# Reading an Antibody Interface: Worked Mutants Against RaiA

The target is the ribosome-associated translation inhibitor RaiA from a Patescibacteria bacterium.

Target sequence: MKITLYSKTGPLPPEVEDYTRKKVNHLEHYLENGFISARIELEEDTSEHGGEKFRAEATIFMAGGELRAEAKATEYYEAVDKMMPKLKKQLEKYKAKKQENRK

Starting antibody, heavy and light variable domains, each numbered sequentially from its first residue: VH: EVQLVESGGALVQPGRSLRLSCAASGFTFNSFNMHWVRQAPGKGLEWVSGINDRGRILGYADSVKGRFTISRDNAKNSLYLQVNSLRAEDTALYYCVKRGWYLDFSTNEWVLNNYWGQGTLVTVSS VL: DIVMTQFPLSLPVTPGEPASISCRSSQSLVNKSGANMLDWYLQKPGQSPQLLIYLASNRHSGVPDRFSGSGSGTDFTLKISRVEAEDVGVYYCMQSLKLLTFGQGTRLEIK

Modelled complex:
């Protein structure tokens, strides 16, 4: 699976990139044929004062569509952790719809 | 293929206004921060302004604060610079710049994704 | 505000000889990840600037290996091991830690 991690402001801390890589790689076990690639973006919004300034976003490119999830949190790990179940739920919806449409 | 095409530059009198545009294609425009950089004839590069992917302004150079306004329209894949109260020192070639970073998992290295347009010329002369 | 200072501002070079350009910042360019947020650009006559080096030492794709970047914190150097005629132009360093700031440029010319 081709997974690309993006940042708008520069290299992320190594521990954050390692954590994200591990979490997204576990998702590969739930993916099937028709998977093309994944785009993961992590961002700290330095203009945000207090509250949830960290954002994680994933887009999974599938045959016949794309799946997208994002989450905000007070730290990167939490943003990634909140994003992953949303993305998995999107994948389950895609699989159910694909099975319904098979002849 | 990535393309950034600037337009709207012209010869104008001091105190006038122009709207510069940059049309983007060949990439997901709303995933990148965008910048304007200018270069006066025979001079160096000067950053003018930047804007994040959601339309939040990153800042302005002191030389243009209060006179210039950066904006973007993600539905039209376009970046704009409203240049008001133009002065002779604003005479320059104005570049549209795309900038972002990605981690190459095969090398485990961050890579800069950077692209410059060809520029649009603003000449301010009495 | 971060001030970027380049030297020399003019650099005449005999073809085949090495060249060295220095860039100094008024404050450290190391980000939270430990990366040096410093680019080098070449602007050839009549062209848009093109990226040569990012993160102080990483060559951009397609840049010949005679170009190398080094340094950290506040002091950075671009070296050309053997100058060729196609290397003529103006070299800029640029910091990207806090917004973007360019050095004044170094004009490299063939003697």
């Amino acid at each position: 699976m081709k997974i690309t991690l993006y940042s708008k402001t520069g290299p992320l801390p190594p521990e954050v990139e390692d954590y994200t890589r591990k979490k997204v790689n576990h998702l590969e076990h739930y993916l099937e044929n028709g998977f093309i690639s994944a785009r993961i973006e992590l961002e700290e919004d330095t203009s945000e004062h207090g509250g949830e300034k960290f954002r994680a976003e994933a887009t999974i490119f599938m045959a016949g569509g794309e799946l997208r999830a994002e989450a905000k949190a007070t730290e990167y790990y939490e943003a990634v952790d909140k994003m992953m179940p949303k993305l998995k739920k999107q994948l389950e919806k895609y699989k159910a719809k694909k099975q319904e449409n098979r002849k | 293929e990535v393309q950034l095409v600037e337009s709207g530059g012209a010869l104008v009198q001091p105190g006038r206004s122009l709207r510069l545009s940059c049309a983007a294609s060949g990439f997901t425009f709303n995933s990148f921060n965008m910048h304007w950089v200018r270069q006066a004839p025979g001079k160096g590069l000067e950053w003018v302004s930047g804007i994040n992917d959601r339309g939040r302004i990153l800042g302005y150079a002191d030389s243009v604060k209060g006179r210039f306004t950066i904006s973007r329209d993600n539905a039209k894949n376009s970046l704009y610079l409203q240049v008001n109260s133009l002065r002779a020192e604003d005479t320059a070639l104005y570049y549209c710049v795309k900038r972002g970073w990605y981690l190459d998992f095969s090398t485990n290295e961050w890579v800069l994704n950077n692209y410059w347009g060809q520029g649009t010329l603003v000449t301010v002369s009495s | 505000d971060i001030v970027m200072t380049q030297f020399p501002l003019s650099l005449p070079v005999t073809p085949g000889e090495p060249a060295s350009i220095s860039c100094r910042s008024s404050q450290s360019l190391v980000n939270k990840s430990g990366a040096n947020m410093l680019d080098w650009y070449l602007q050839k006559p009549g062209q848009s600037p093109q990226l040569l080096i990012y993160l102080a030492s990483n060559r951009h794709s397609g840049v010949p290996d005679r170009f190398s970047g080094s340094g950290s914190g506040t002091d950075f150097t671009l070296k050309i091991s053997r100058v060729e005629a196609e290397d003529v132009g103006v070299y800029y360093c640029m910091q990207s830690l806090k917004l973007l700031t360019f050095g004044q440029g170094t004009r490299l010319e063939i003697k």

Both the structures and the effects below are computed, not measured: each mutant is modelled in complex with the target and judged at the binding interface.

## CDR-L1, CDR-L2 and CDR-H2

Light-chain Ala35 sits in CDR-L1. What happens when this small, nonpolar residue becomes a longer, polar glutamine, in mutant A35Q?

Result: A35Q is predicted to impair binding, so the baseline stays as it is. In the baseline, Ala35 packs against target Pro11. With Gln35, the model no longer settles on a trustworthy placement of the antibody, so no replacement contact can be read. A likely reason is that the longer, polar side chain fits poorly where a small nonpolar one had met a proline.

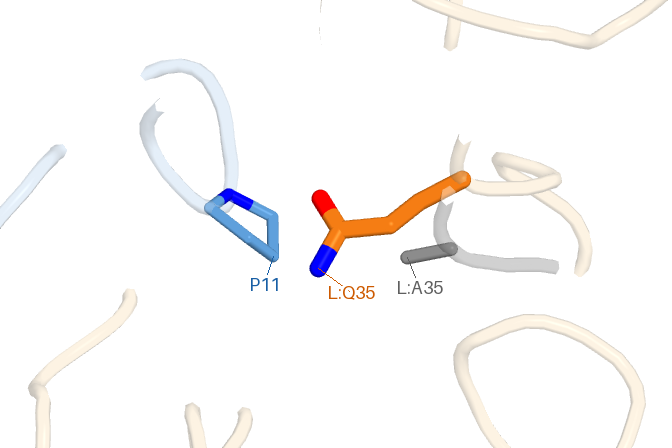
Close-up of light-chain A35Q, with the old side chain in gray, the new one in orange and target Pro11 in blue. Each close-up shows one of several predicted models, with close polar atoms joined by dashes; only those that persist from model to model count as bonds in the text.

Heavy-chain Arg56 lies in CDR-H2. Does it matter if one positively charged side chain replaces another, as in mutant R56K?

Result: R56K is expected to leave affinity about where it was, and the edit is not carried forward. Arg56 forms a salt bridge with target Asp45 and a hydrogen bond to target Ser47, and Lys56 keeps both. Elsewhere, heavy-chain Phe105 loses its packing on target Arg21. The near-tie probably reflects the shared positive charge, which preserves the local contacts.

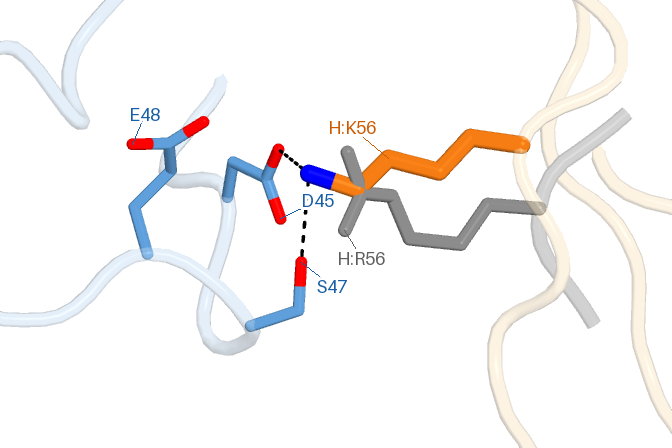
Close-up of heavy-chain R56K, with target Asp45, Ser47 and Glu48.

Light-chain Ser33 is another CDR-L1 residue. What does a long, positively charged side chain do in its place, in mutant S33K?

Result: Binding is predicted to be worse with S33K, and the baseline is unchanged. Ser33 uses its side chain to hydrogen-bond to the backbone of target Pro11 and Leu12, and it also packs on target Pro11, Leu12 and Pro13. The Lys33 model gives no reliable placement, so none of these contacts can be counted on. The size of lysine is a plausible cause, since serine fills very little space here.

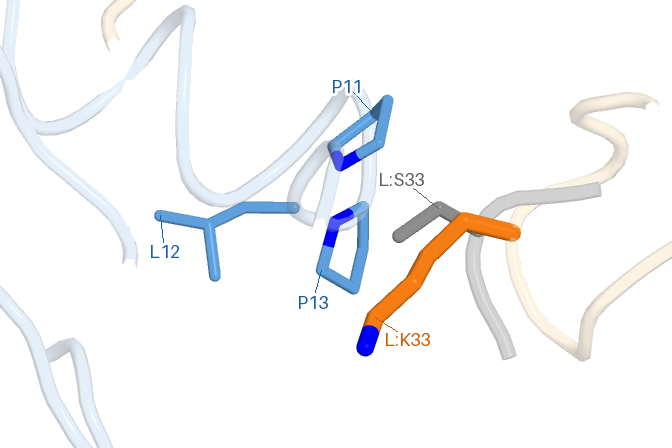
Close-up of light-chain S33K, with target Pro11, Leu12 and Pro13.

Light-chain Leu55 belongs to CDR-L2. Would a bulkier, aromatic side chain serve as well, in mutant L55F?

Result: L55F is expected to reduce affinity, and the edit is dropped. Leu55 packs on target Pro11, a contact between two nonpolar groups. Phe55 is nonpolar too, yet the predicted complex loses its well-defined arrangement. Because nonpolar character is retained, the added bulk is the likelier problem.

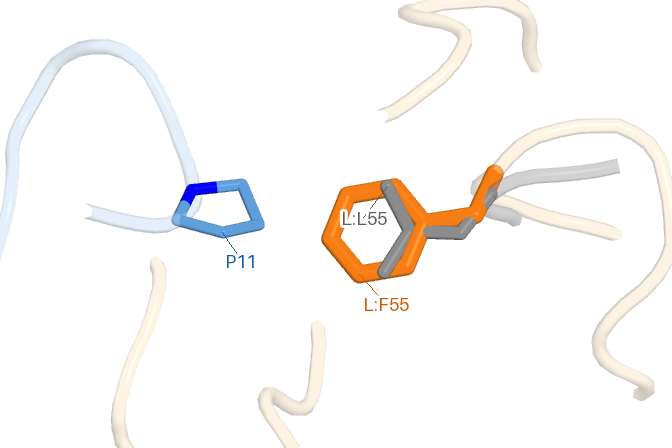
Close-up of light-chain L55F, with target Pro11.

Return to heavy-chain position 56 in CDR-H2. What if the arginine gives way to a short, uncharged serine, in mutant R56S?

Result: This mutant is predicted to bind better, and R56S becomes part of the baseline. The salt bridge with target Asp45 and the hydrogen bond to target Ser47 both disappear, and Ser56 makes no lasting contact with the target. Light-chain Asn31 also loses its hydrogen bond to the backbone of target Pro11. The contact list, which only shrinks, does not explain the gain. One possibility is that holding a long charged side chain at this spot costs more than its contacts return, which would also fit the lack of any gain from lysine.

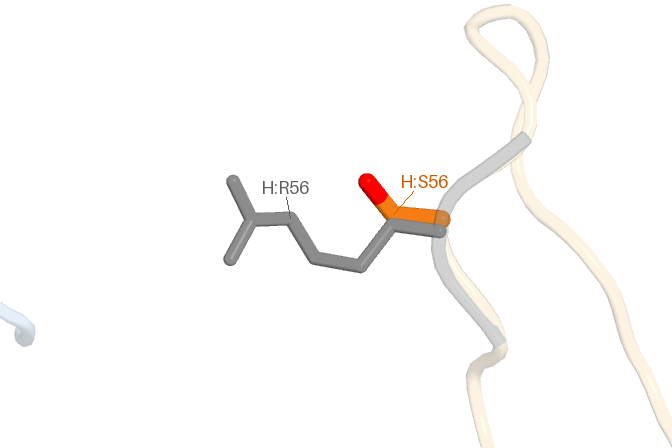
Close-up of heavy-chain R56S, with the old binder laid onto the new pose and no target residue close enough to be drawn.

Light-chain Asn31 is in CDR-L1. How does the larger, aromatic ring of histidine fare there, in mutant N31H?

Result: N31H is predicted to impair binding, and the baseline keeps Asn31. In the current baseline, Asn31 has only a marginal contact with target Pro11, and His31 has much the same. The recorded difference lies away from the edit: heavy-chain Phe105 no longer packs on target Arg21. That loss may contribute, but the same loss accompanied the neutral R56K, so the contacts leave this result largely unexplained.

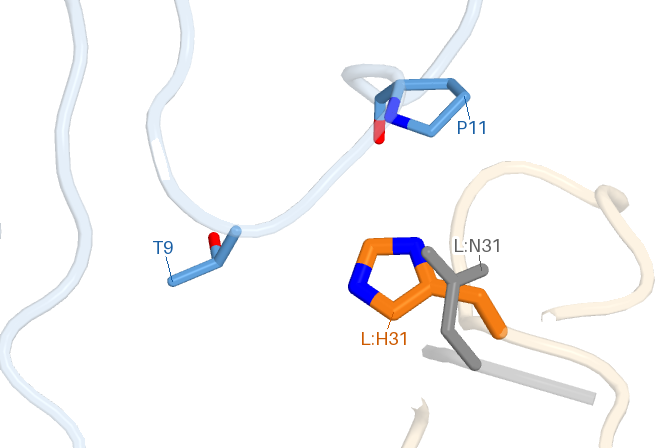
Close-up of light-chain N31H, with target Thr9 and Pro11.

## CDR-H3 and light-chain position 33

Heavy-chain Tyr102 sits in CDR-H3. Mutant Y102F removes its hydroxyl group and keeps the ring. Is that hydroxyl needed?

Result: Y102F is expected to bind about as well as the baseline, which stays unchanged. Tyr102 packs on target Thr4 and Tyr6, and Phe102 does the same. Light-chain Asn31 also regains a hydrogen bond to the backbone of target Pro11, with no clear overall benefit. The aromatic ring seems to supply most of what this position offers, with the hydroxyl adding little.

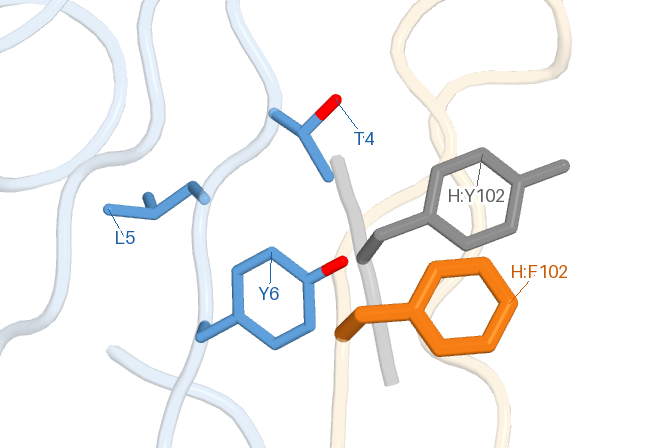
Close-up of heavy-chain Y102F, with target Thr4, Leu5 and Tyr6.

Light-chain position 33 comes up again. Threonine keeps serine's hydroxyl and adds one methyl group. Is mutant S33T a safe substitution?

Result: S33T is predicted to bind worse, and Ser33 remains. In this baseline, Ser33 hydrogen-bonds to the backbone of target Pro11 and packs on target Leu12. Thr33 packs on target Leu12 and Pro13 but lacks the hydrogen bond. Since threonine still has a hydroxyl, its extra bulk is the more likely reason that the bond is lost.

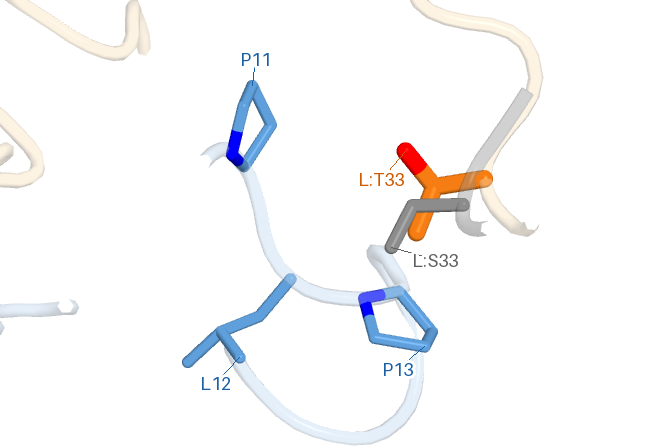
Close-up of light-chain S33T, with target Pro11, Leu12 and Pro13.

Valine is close to threonine in size but has no hydroxyl. What does mutant S33V do at the same light-chain position?

Result: S33V is expected to reduce affinity, so the edit is not kept. Val33 packs on target Pro11, Leu12 and Pro13, more residues than Ser33 packs on, but it cannot make the side-chain hydrogen bond to the backbone of Pro11. The antibody's placement on the target also shifts. More nonpolar contact apparently does not make up for a bulkier side chain that has lost its polar group.

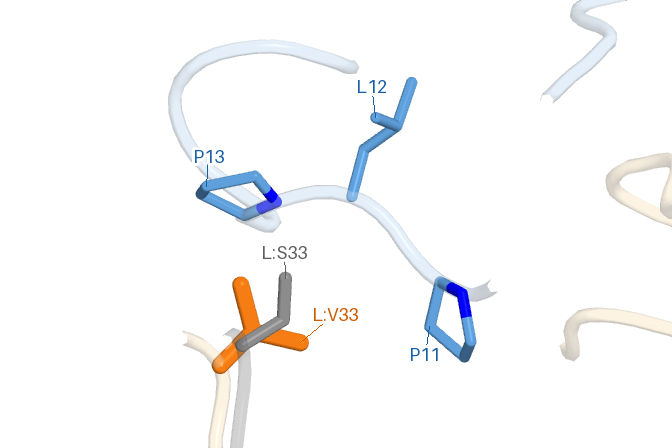
Close-up of light-chain S33V, with target Pro11, Leu12 and Pro13.

Leucine is larger still and fully nonpolar. How does mutant S33L compare at light-chain position 33?

Result: Binding is predicted to be much worse with S33L, and the baseline holds. The contacts of Ser33, a hydrogen bond to the backbone of target Pro11 and packing on target Leu12, give way to a model with no dependable binding arrangement. Leucine's size, together with its lack of a polar group, plausibly accounts for this.

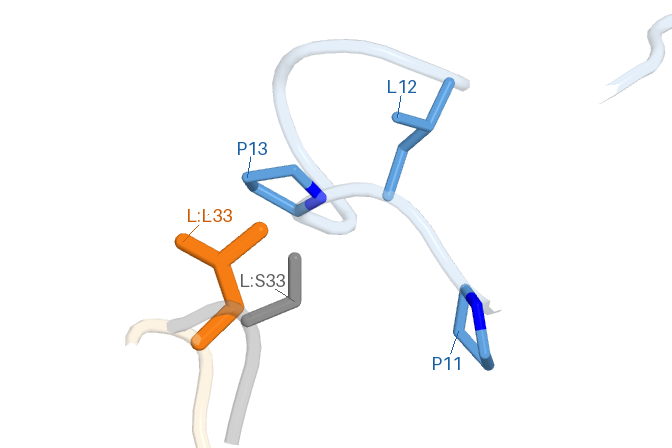
Close-up of light-chain S33L, with the variant laid onto the earlier design's pose and target Pro11, Leu12 and Pro13 drawn.

Heavy-chain Trp101 is in CDR-H3. Mutant W101Y exchanges its large double ring for a smaller aromatic one with a hydroxyl. What follows?

Result: W101Y is predicted to improve binding, and Tyr101 enters the baseline. Trp101 packs on target Ser7, Thr9, Gly10 and Pro11, while its backbone hydrogen-bonds to the backbone of Ser7. Tyr101 keeps that backbone bond and the packing on Thr9, Gly10 and Pro11, giving up only the packing on Ser7. Light-chain Asn31 again hydrogen-bonds to the backbone of target Pro11. A smaller aromatic ring may simply fit this stretch of the target better.

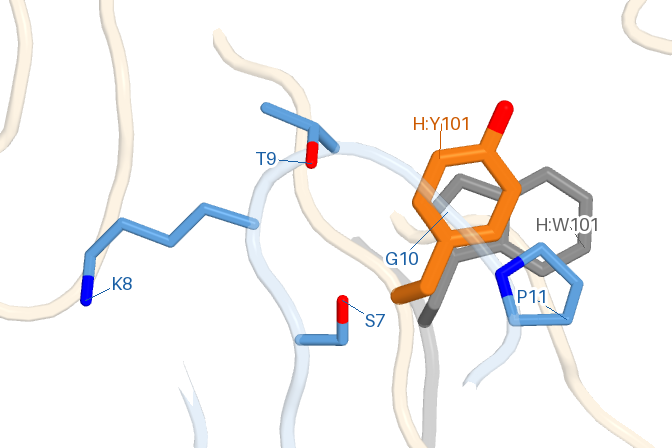
Close-up of heavy-chain W101Y, with target Ser7, Lys8, Thr9, Gly10 and Pro11.

## CDR-H1, CDR-H2 and CDR-L1

Heavy-chain Phe29 sits in CDR-H1. Mutant F29D replaces a nonpolar ring with a short, negatively charged side chain. What is the effect?

Result: F29D is expected to enhance affinity by a large margin, and the edit is carried forward. Phe29 has no lasting contact with the target. Asp29 forms a salt bridge with target Arg39 and packs on target Tyr6 and Arg39, while heavy-chain Ser31 nearby begins to pack on Tyr6. The likely reason is charge: a negative side chain now meets a positive target residue that Phe29 left unused.

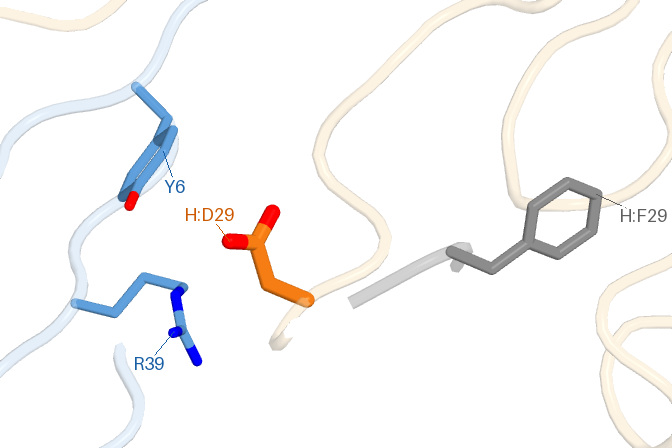
Close-up of heavy-chain F29D, with the old binder laid onto the new pose and target Tyr6 and Arg39 drawn.

Heavy-chain Asn52 is in CDR-H2. Does a negative charge help here as well, in mutant N52D?

Result: N52D is predicted to change binding very little, and the baseline keeps Asn52. Asn52 has only a slight contact with target Glu43. Asp52 forms a salt bridge with target Lys8 but also lies close to Glu43, which carries the same negative charge. Heavy-chain Phe105 gains a backbone-to-backbone hydrogen bond with target Ile3. Attraction to Lys8 and repulsion from Glu43 may roughly cancel.

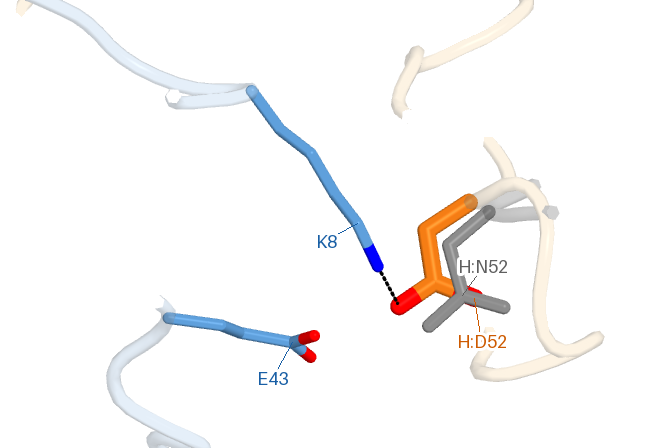
Close-up of heavy-chain N52D, with target Lys8 and Glu43.

Light-chain Met37 lies in CDR-L1. Is a shorter, branched nonpolar side chain equivalent, in mutant M37I?

Result: M37I is expected to perform about the same, and Met37 stays. Met37 packs on target Pro11, whereas Ile37 only grazes target Thr9, Gly10 and Pro11. The two side chains are similarly nonpolar, which may be why the weaker packing costs little.

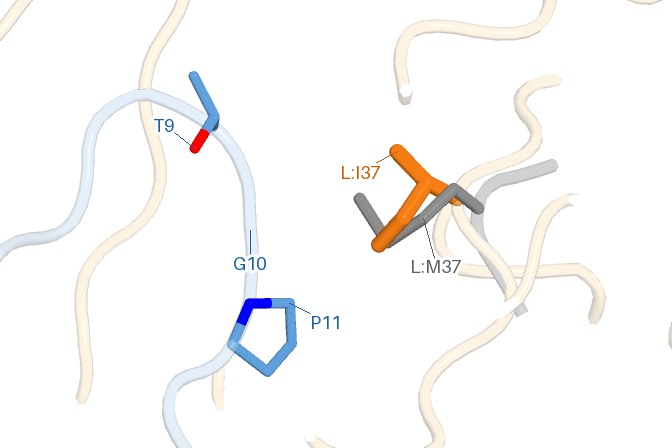
Close-up of light-chain M37I, with target Thr9, Gly10 and Pro11.

Light-chain Ser33 is tested with a large aromatic residue that also carries a hydroxyl. What does mutant S33Y do?

Result: S33Y is predicted to impair binding, and serine is retained. Ser33 hydrogen-bonds to the backbone of target Pro11 and packs on target Leu12 and Pro13. Tyr33 keeps the packing but not the hydrogen bond. Around it, heavy-chain Tyr101 stops packing on Pro11, and light-chain Asn31 loses its hydrogen bond to the Pro11 backbone. These losses suggest that a bulky side chain at position 33 disturbs its neighbors.

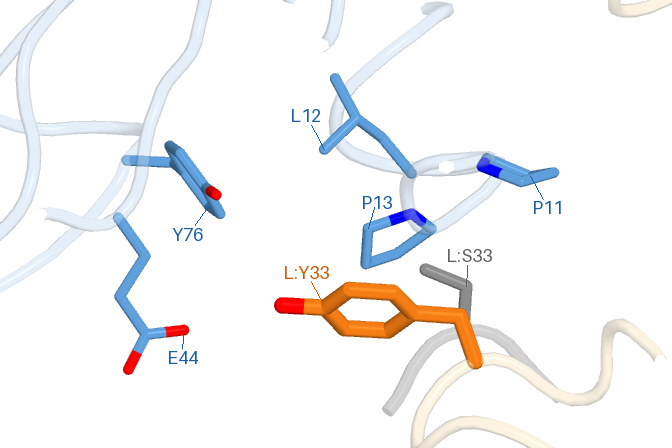
Close-up of light-chain S33Y, with target Pro11, Leu12, Pro13, Glu44 and Tyr76.

## CDR-H3 and CDR-H1

Heavy-chain Tyr101, in CDR-H3, can be replaced by a negatively charged residue with no ring. How does mutant Y101E behave?

Result: Y101E is predicted to bind far worse, and the baseline keeps Tyr101. Tyr101 packs on target Thr9, Gly10 and Pro11, and its backbone hydrogen-bonds to the backbone of target Ser7. With Glu101, the model cannot place the antibody with any certainty. Losing the aromatic ring and adding a charge are both plausible causes, and this mutant does not separate them.

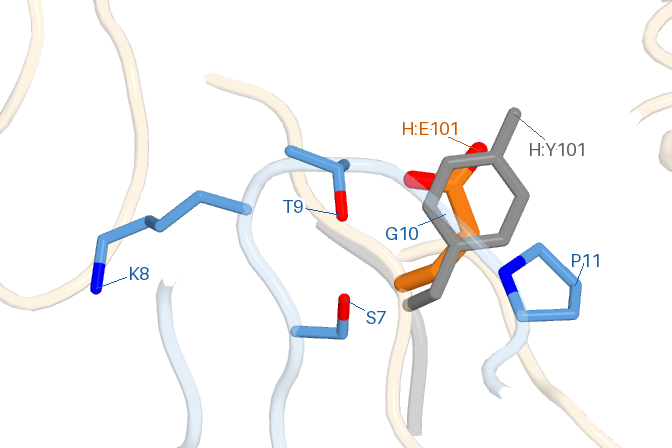
Close-up of heavy-chain Y101E, with target Ser7, Lys8, Thr9, Gly10 and Pro11.

Heavy-chain Ser31 is in CDR-H1. What does a somewhat larger polar side chain contribute, in mutant S31N?

Result: S31N is expected to make no real difference, so Ser31 stays. Ser31 packs on target Tyr6, while Asn31 on the heavy chain packs on target Glu41 instead. One modest contact replaces another, which is consistent with the near-tie.

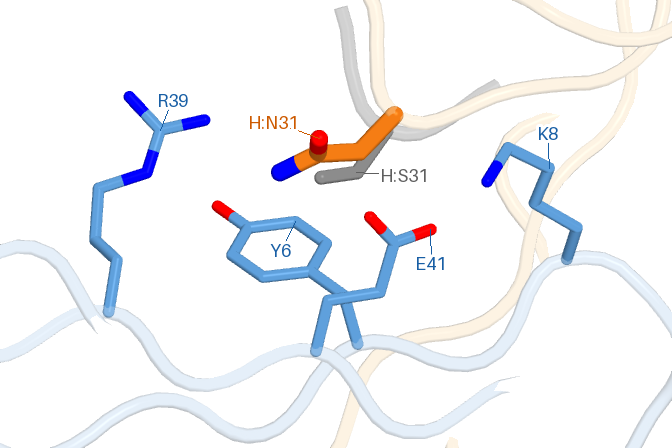
Close-up of heavy-chain S31N, with target Tyr6, Lys8, Arg39 and Glu41.

Heavy-chain Gly100 comes just before Tyr101 in CDR-H3. Can it accept a single methyl group, in mutant G100A?

Result: G100A is predicted to bind worse, and glycine remains. Both Gly100 and Ala100 make only marginal contact with target Ser7 and Lys8. Heavy-chain Arg54 gains a salt bridge with target Asp45, while heavy-chain Ser31 loses its packing on target Tyr6. These mixed changes do not settle the matter. Glycine's lack of a side chain may allow a loop shape that alanine accommodates less easily.

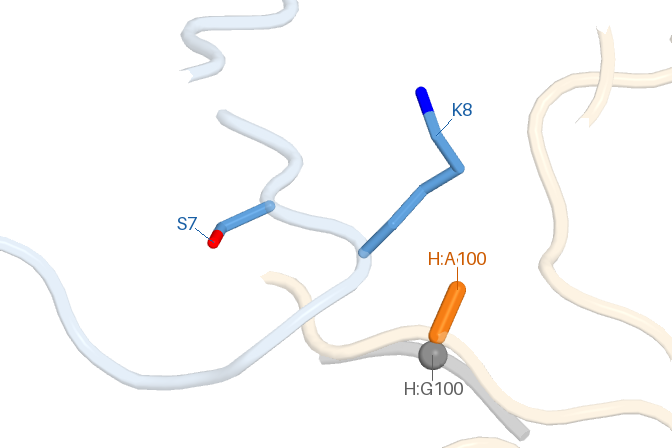
Close-up of heavy-chain G100A, with target Ser7 and Lys8.

## The whole interface

The best design carries three heavy-chain edits, R56S/W101Y/F29D, and is predicted to bind far better than the starting antibody.

Final design: VH: EVQLVESGGALVQPGRSLRLSCAASGFTDNSFNMHWVRQAPGKGLEWVSGINDRGSILGYADSVKGRFTISRDNAKNSLYLQVNSLRAEDTALYYCVKRGYYLDFSTNEWVLNNYWGQGTLVTVSS VL: DIVMTQFPLSLPVTPGEPASISCRSSQSLVNKSGANMLDWYLQKPGQSPQLLIYLASNRHSGVPDRFSGSGSGTDFTLKISRVEAEDVGVYYCMQSLKLLTFGQGTRLEIK

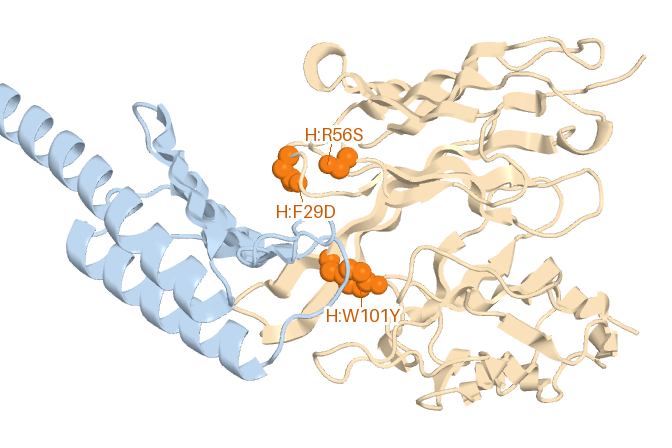
The whole final complex, with the target in pale blue, the binder in pale orange and the side chains that differ from the start shown as orange spheres.

## What this target wants from a binder

The predictions favor a CDR-H3 that runs along target residues 3 to 11 with aromatic and nonpolar side chains. Heavy-chain position 101 wants an aromatic residue: tyrosine is preferred to tryptophan, and glutamate is strongly disfavored. Position 102 needs a ring but apparently no hydroxyl. Position 100 is best left as glycine. Heavy-chain Leu103, Phe105 and Trp110 also pack on the target in the final model, though none of them was varied.

In CDR-H1, a negative charge at heavy-chain position 29 is the most valuable feature found, probably because it pairs with target Arg39. That does not make every added negative charge useful: at position 52, close to target Glu43, it brings no clear gain. At position 56, a salt bridge to target Asp45 proves dispensable, and a short serine is preferred to either long, positive side chain.

On the light chain, target Pro11 is the common contact. Position 33 should stay serine, since lysine, threonine, valine, leucine and tyrosine are all predicted to be worse, and every one of them is larger. The predictions also favor alanine over glutamine at position 35, leucine over phenylalanine at position 55 and asparagine over histidine at position 31, each on the strength of a single mutant. Position 37 tolerates either methionine or isoleucine.

The broad lesson is to keep the light-chain side chains near Pro11 compact, keep the CDR-H3 contacts aromatic, and place charge where the target offers an opposite partner without a like charge beside it.